Researcher: The target is the transcriptional antiterminator Rof, from the Bacteroidota/Chlorobiota group.

Target sequence: MSDSYRPIDCSLYDHYEAWATLRTVVHLEHVSEDGTPQASEGRIVDLFLRGKEEWLRLDDDTEVRLDRIRSARGIPDASSR

Starting minibinder: SPKMKALKLVEPYYGEIEPKYFELIKNLIKEGKRFTEIVFIAAKQLRKEYPFLSEVQAILVALQLHKEYKRSLINSND

Backbone model:
Amino acid sequence: MSDSYRPIDCSLYDHYEAWATLRTVVHLEHVSEDGTPQASEGRIVDLFLRGKEEWLRLDDDTEVRLDRIRSARGIPDASSR
Amino acid sequence: SPKMKALKLVEPYYGEIEPKYFELIKNLIKEGKRFTEIVFIAAKQLRKEYPFLSEVQAILVALQLHKEYKRSLINSND
Repeated sequence: MSDSYRPIDCSLYDHYEAWATLRTVVHLEHVSEDGTPQASEGRIVDLFLRGKEEWLRLDDDTEVRLDRIRSARGIPDASSR
Repeated sequence: SPKMKALKLVEPYYGEIEPKYFELIKNLIKEGKRFTEIVFIAAKQLRKEYPFLSEVQAILVALQLHKEYKRSLINSND
């Protein structure tokens, strides 16, 4: 079972929820399934489960498993809506 | 924290809140409702049943219930 999902820290999960609720633009540094570094930026439009794995979806339809996120930050004023 | 304050206000009722709202959230997910829509629907119902909650407090409780429901699916080791 390589690449098994383990739930991320609850306080970190709370950040994703807050960003999704506020429609904050987030900058994510993450890895793809094969370990390739990627950067993504957008608003979180969904937080969902795929099996027992926690995922987010950005407004460009990028989907990221939460435990593969290496760095995440909200971008102030970019979501002034 | 404001979330912990909101949770303390509903603590005496949480044994009844949790199973009811887990079912509500489960059904809304099956209906295809999005994350924020689910949270606001749950918050509206919470305020109806517990009028002492402010709008913000109800949203905070709904966020916690939504997280706990999804985490329960991960942690249900059967």

All structures and changes in binding here are predictions, not measurements.

What happens to binding when the binder carries alanine in place of Phe35 and phenylalanine in place of His66?

Modeller: Binding probably deteriorates. Phe35, in the binder's second helix, rests against the target's Glu17, Ala20 and Leu47, while His66, in the third, only grazes the target. The variant has no reliable pose, so blaming the lost Phe35 ring is an inference.

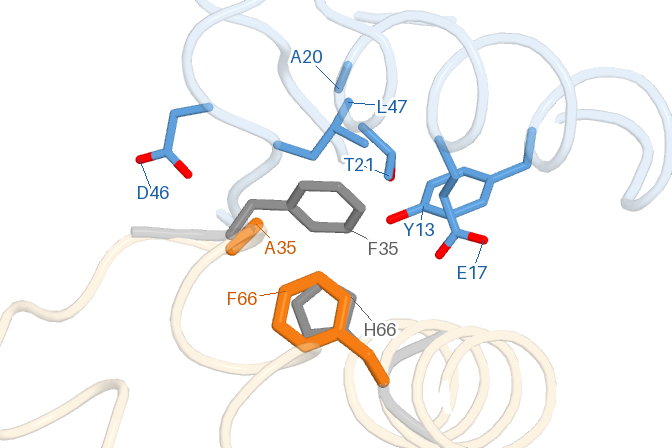
Ala35 and Phe66 overlaid on the earlier pose near target Tyr13, Glu17 and Leu47, with old side chains gray, new ones orange and target residues blue. Throughout, dashed lines are the polar contacts of just the one model drawn; the description keeps to bonds found in a majority of the models.

Researcher: True or false: valine in place of Thr36, with arginine in place of Lys67, would outperform the starting design.

Modeller: True, it is predicted to bind far better. Val36 settles against target Ala20, which threonine only brushes. On the third helix, Arg67 keeps lysine's contacts with target Tyr13 and Asp14, and its broader charged group adds a salt bridge to Glu17. Either substitution could contribute, and both carry forward.

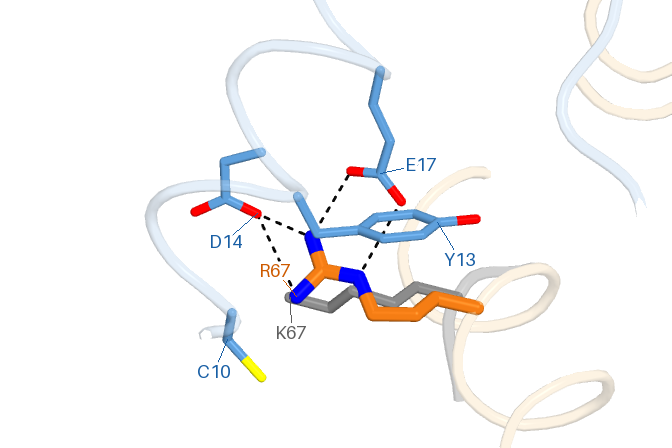
Arginine in place of Lys67, beside target Tyr13, Asp14 and Glu17.

Researcher: Estimate whether arginine in place of Lys3, with glutamate in place of Arg34, improves, impairs or maintains binding.

Modeller: It likely impairs binding greatly. First-helix Arg3 bridges to target Glu17 as well as Asp14. Loop residue Glu34 pairs with target Arg57 but brings negative charge beside target Asp46, which may outweigh the gains.

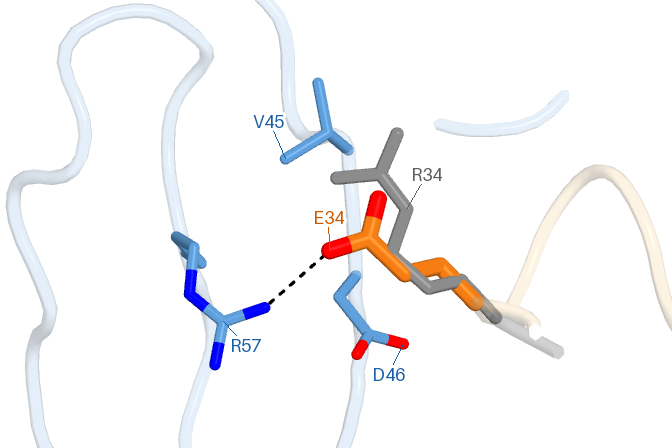
Glutamate in place of Arg34, near target Asp46 and Arg57.

Researcher: Which direction does affinity move with arginine in place of Lys3 and tryptophan in place of Phe40?

Modeller: Sharply downward, in the prediction. Arg3 again adds a salt bridge, but Trp40 finds no stable contact where phenylalanine skims target Thr21. Binder Phe35 also loses Thr21, so the bulkier ring may disturb the second helix's fit.

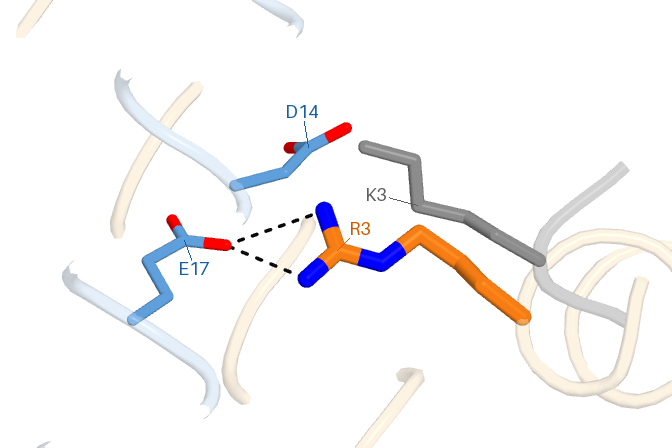
Arginine in place of Lys3, near target Asp14 and Glu17.

Researcher: Would I regret ordering glutamate in place of Arg34 alone?

Modeller: Probably; predicted binding gets much worse. Glu34 still pairs with target Arg57 but lies against Asp46. Repulsion from that aspartate seems to matter more than the new salt bridge.

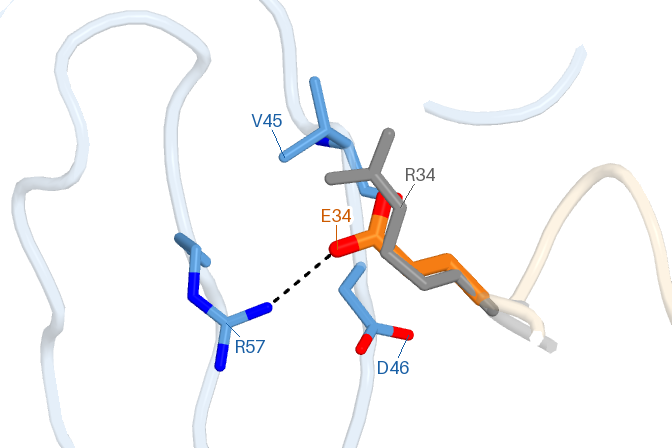
Glutamate in place of Arg34, with target Val45, Asp46 and Arg57.

Researcher: What happens with arginine in place of Lys3 and methionine in place of Arg34?

Modeller: Binding probably deteriorates. Met34 still touches target Asp46 but offers no positive charge, and Arg3 trades target Asp14 for Glu17. The binder's Arg71 and Ile74 also lose target Pro7, so the cause is unresolved.

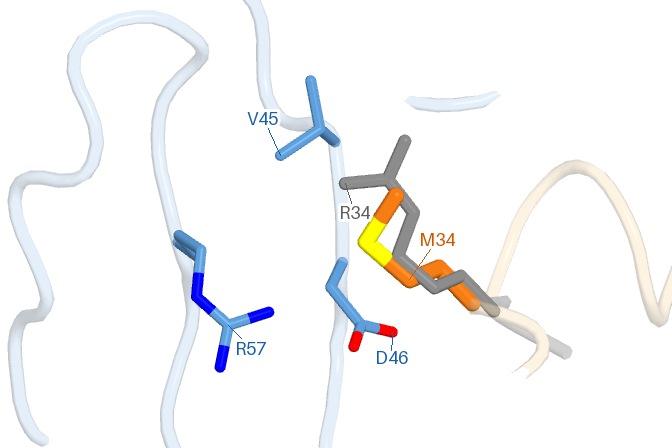
Methionine in place of Arg34, near target Asp46 and Arg57.

Researcher: True or false: leucine in place of Phe35 would outperform the best design so far.

Modeller: False, it is expected to underperform badly. Leucine keeps target Leu47 and the backbone hydrogen bond to Asp46, but loses the ring's packing against Glu17, Ala20, Thr21 and Asp46. Hydrophobicity alone appears insufficient to cover this patch.

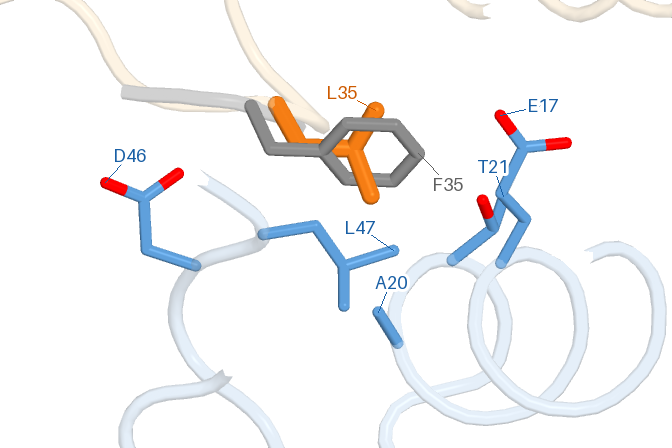
Leucine in place of Phe35, near target Glu17, Ala20 and Leu47.

Researcher: Estimate the effect of proline in place of Leu73 and leucine in place of Ser76.

Modeller: They likely impair binding severely. Leu73 normally leans on target Leu49, and the loop backbone at Ser76 hydrogen-bonds to target Lys52. Proline may distort the third helix, but there is no trustworthy pose to confirm that.

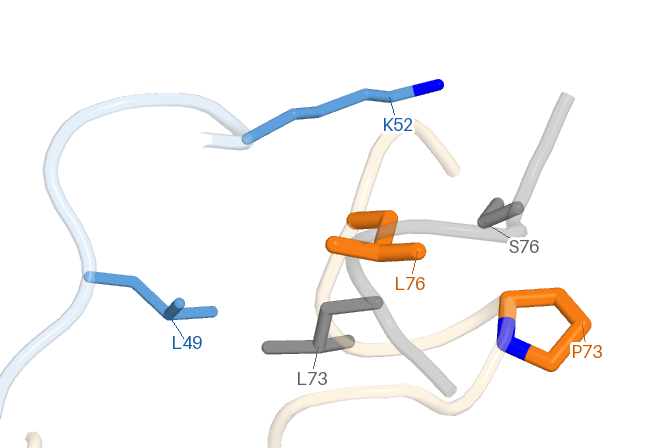
Pro73 and Leu76 overlaid on the earlier pose, near target Leu49 and Lys52.

Researcher: Which way does affinity move with phenylalanine in place of Leu63 and glutamate in place of Lys70?

Modeller: Predicted affinity falls steeply. Phe63 reaches beyond target Glu17 to Ala18 and Thr21. Glu70 swaps a hydrogen bond with target Leu47's backbone for one with Tyr13, and sits near target Glu54. That repulsion could outweigh the extra packing.

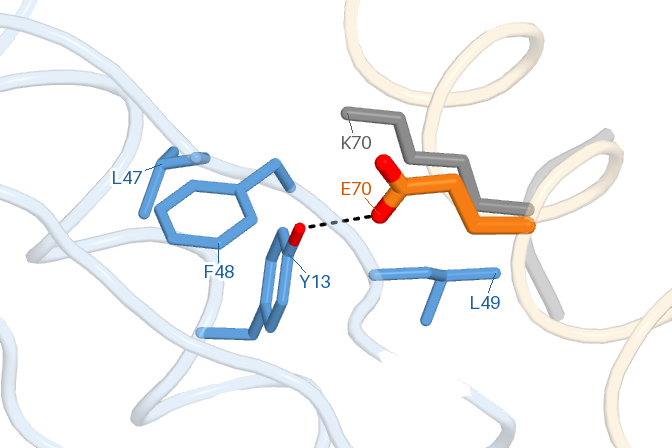
Glutamate in place of Lys70, near target Tyr13, Leu47 and Leu49.

Researcher: Would I regret ordering arginine in place of both Phe35 and Lys70?

Modeller: Probably; computed binding is far weaker, with no dependable pose. Arginine may be a poor match for the patch around target Ala20 and Leu47 that Phe35 covers, though Arg70 could share the blame.

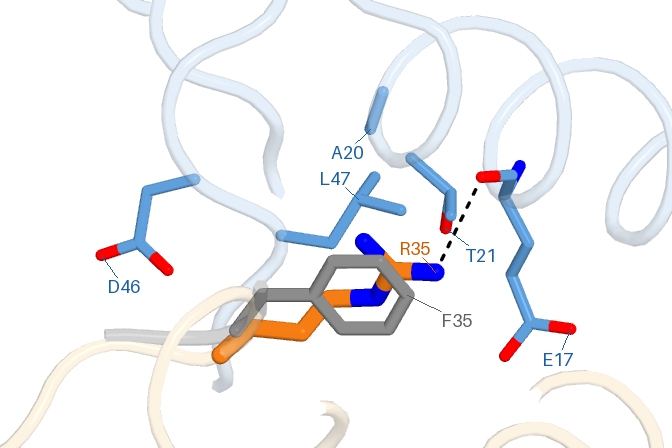
Arginine in place of Phe35, near target Glu17, Ala20 and Leu47.

Researcher: What happens when the binder carries tyrosine in place of Arg67?

Modeller: Binding probably deteriorates a great deal. The variant's placement is uncertain, but a neutral ring cannot reproduce arginine's salt bridges to target Asp14 and Glu17.

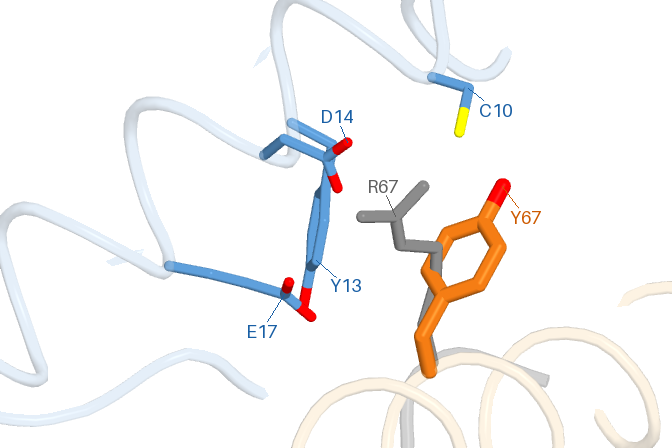
Tyrosine in place of Arg67, near target Tyr13, Asp14 and Glu17.

Researcher: True or false: aspartate in place of Leu63 would beat the best design so far.

Modeller: False, it is predicted to fall far behind. Leu63, on the third helix, lies against target Glu17, so aspartate would plausibly set two negative charges together. No convincing pose emerges to check this.

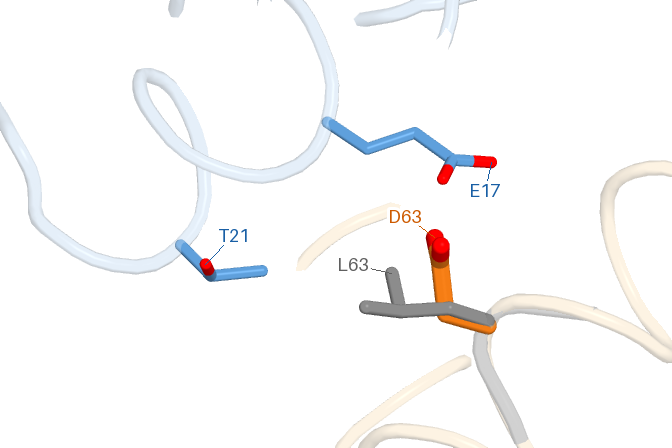
Aspartate in place of Leu63, overlaid on the earlier pose near target Glu17 and Thr21.

Researcher: Estimate the effect of tryptophan in place of Phe35 and methionine in place of Arg71.

Modeller: They likely impair binding greatly. Trp35 retains phenylalanine's contacts, whereas Met71, on the third helix, loses the salt bridge to target Glu54 and the hydrogen bond to Ile8's backbone. That points toward position 71 without clearing tryptophan.

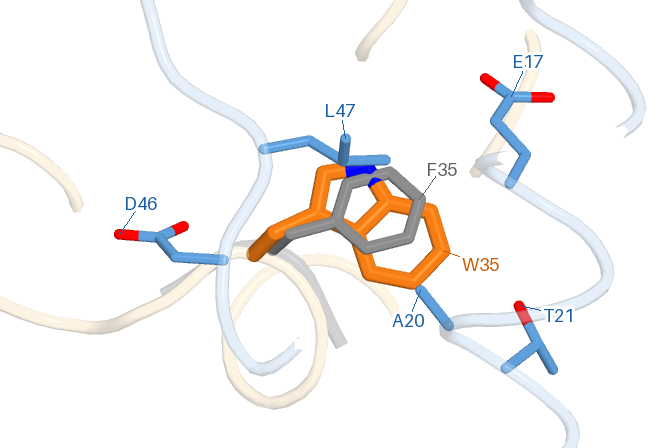
Tryptophan in place of Phe35, near target Glu17, Ala20 and Leu47.

Researcher: Where does affinity go with tyrosine in place of Phe35 and lysine in place of Arg67?

Modeller: Far downward, as modelled, and the pose is unreliable. Tyrosine's hydroxyl may fit poorly near target Ala20 and Leu47, while lysine may miss target Glu17, as in the starting design.

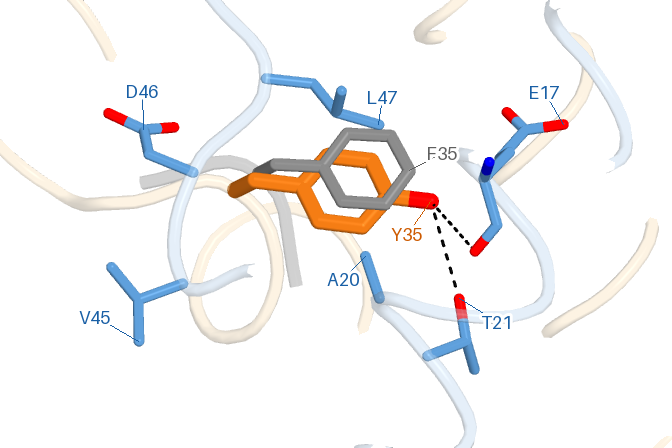
Tyrosine in place of Phe35, near target Ala20, Asp46 and Leu47.

Researcher: Would I regret ordering just lysine in place of Arg67?

Modeller: Probably; predicted binding gets much worse. The bridge to target Glu17 disappears, and binder Phe35 and Val36 lose target Thr21 and Ala20 respectively. This isolates arginine's value and suggests it also helps seat the neighbouring helix.

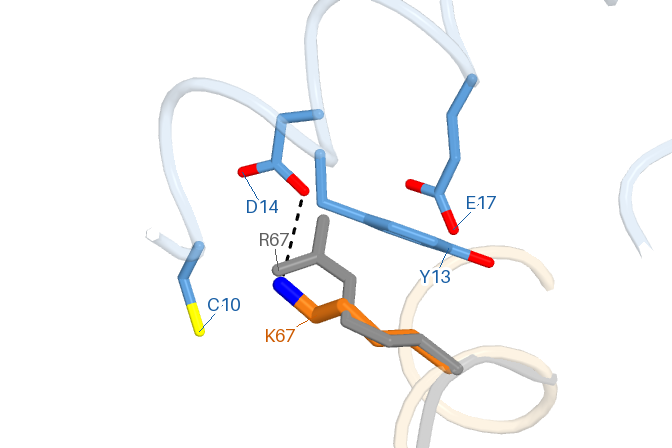
Lysine in place of Arg67, near target Tyr13, Asp14 and Glu17.

Researcher: What happens with alanine in place of Arg71?

Modeller: Binding probably weakens drastically. The variant cannot be placed with confidence, but a methyl group can replace neither arginine's salt bridge to target Glu54 nor its hydrogen bond to Ile8.

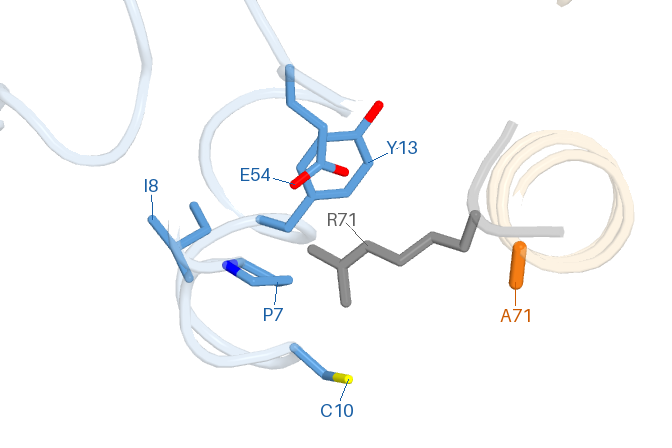
Alanine in place of Arg71, near target Pro7, Ile8 and Glu54.

Researcher: True or false: glutamine in place of both Arg67 and Arg71 would outperform the best design so far.

Modeller: False, it is expected to do far worse. Gln67 makes only a hydrogen bond to target Asp14, and Gln71 holds no lasting contact. Polarity without charge seems inadequate for these acidic sites.

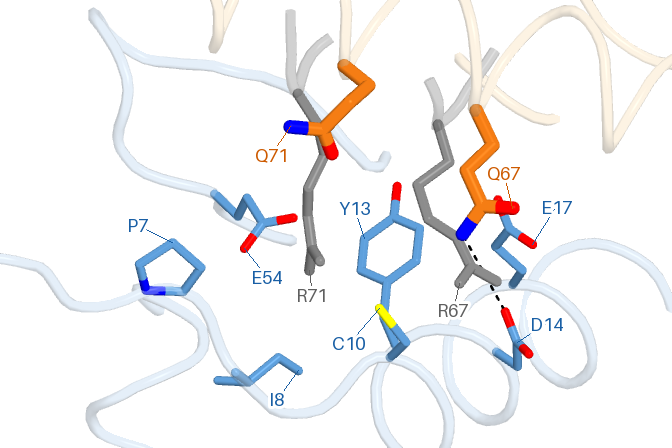
Glutamine in place of Arg67 and Arg71, near target Asp14, Glu17 and Glu54.

Researcher: Estimate whether leucine in place of Lys70 improves, impairs or maintains binding.

Modeller: It likely improves binding. Leucine gives up the hydrogen bond to target Leu47's backbone, but keeps Leu49 and adds Phe48, while binder Arg34 gains target Val45. Nonpolar packing apparently suits this spot better, and Leu70 carries forward.

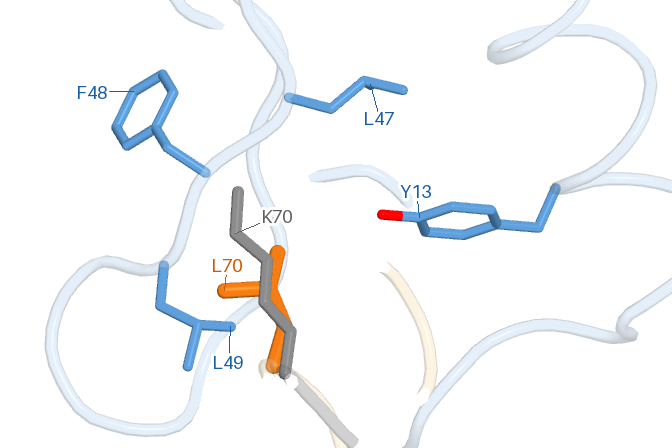
Leucine in place of Lys70, near target Leu47, Phe48 and Leu49.

Researcher: Which direction does affinity move with tyrosine in place of Lys3?

Modeller: It is predicted to drop far below that of the Leu70 design. A salt bridge to target Asp14 gives way to a hydrogen bond with Glu17, probably a poor trade on this acidic surface.

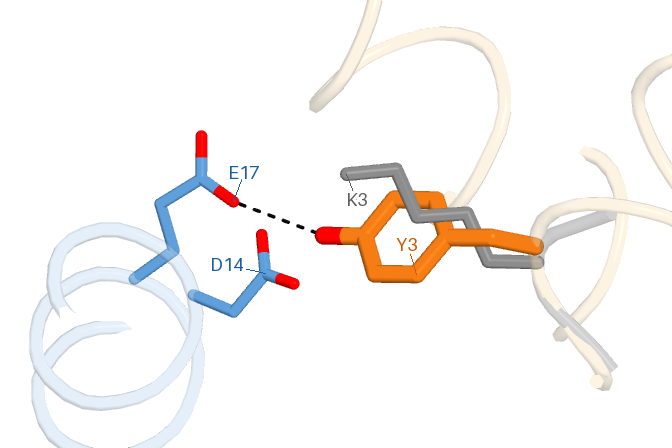
Tyrosine in place of Lys3, near target Asp14 and Glu17.

Researcher: Which design is best overall?

Modeller: The one carrying Val36, Arg67 and Leu70. It is predicted to bind far better than the start, with a confidently modelled interface.

Final sequence: SPKMKALKLVEPYYGEIEPKYFELIKNLIKEGKRFVEIVFIAAKQLRKEYPFLSEVQAILVALQLHREYLRSLINSND

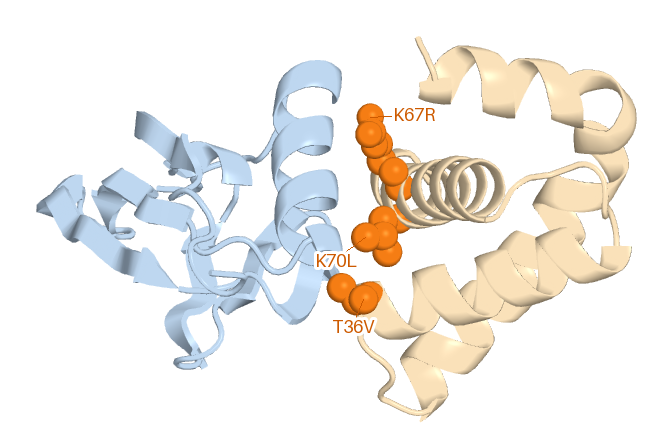
The final complex, with the target pale blue, the binder pale orange and side chains that differ from the start as orange spheres.

Researcher: What does this target want from a binder?

Modeller: The predictions favor positive charges facing its acidic residues: Lys3 at target Asp14, Arg67 at Asp14 and Glu17, and Arg71 at Glu54 and the Ile8 backbone. They also favor fitted nonpolar packing, with Phe35 over target Ala20 and Leu47, and Leu70 against Phe48 and Leu49. The binder's Val36, Leu63, Leu73 and Ile74 extend that packing.

They argue against acidic side chains at binder positions 34, 63 and possibly 70, against shrinking Phe35 or removing the charge at 3, 67 or 71, and probably against proline in the third helix. An added contact is no guarantee of better predicted binding, especially when it brings like charges together.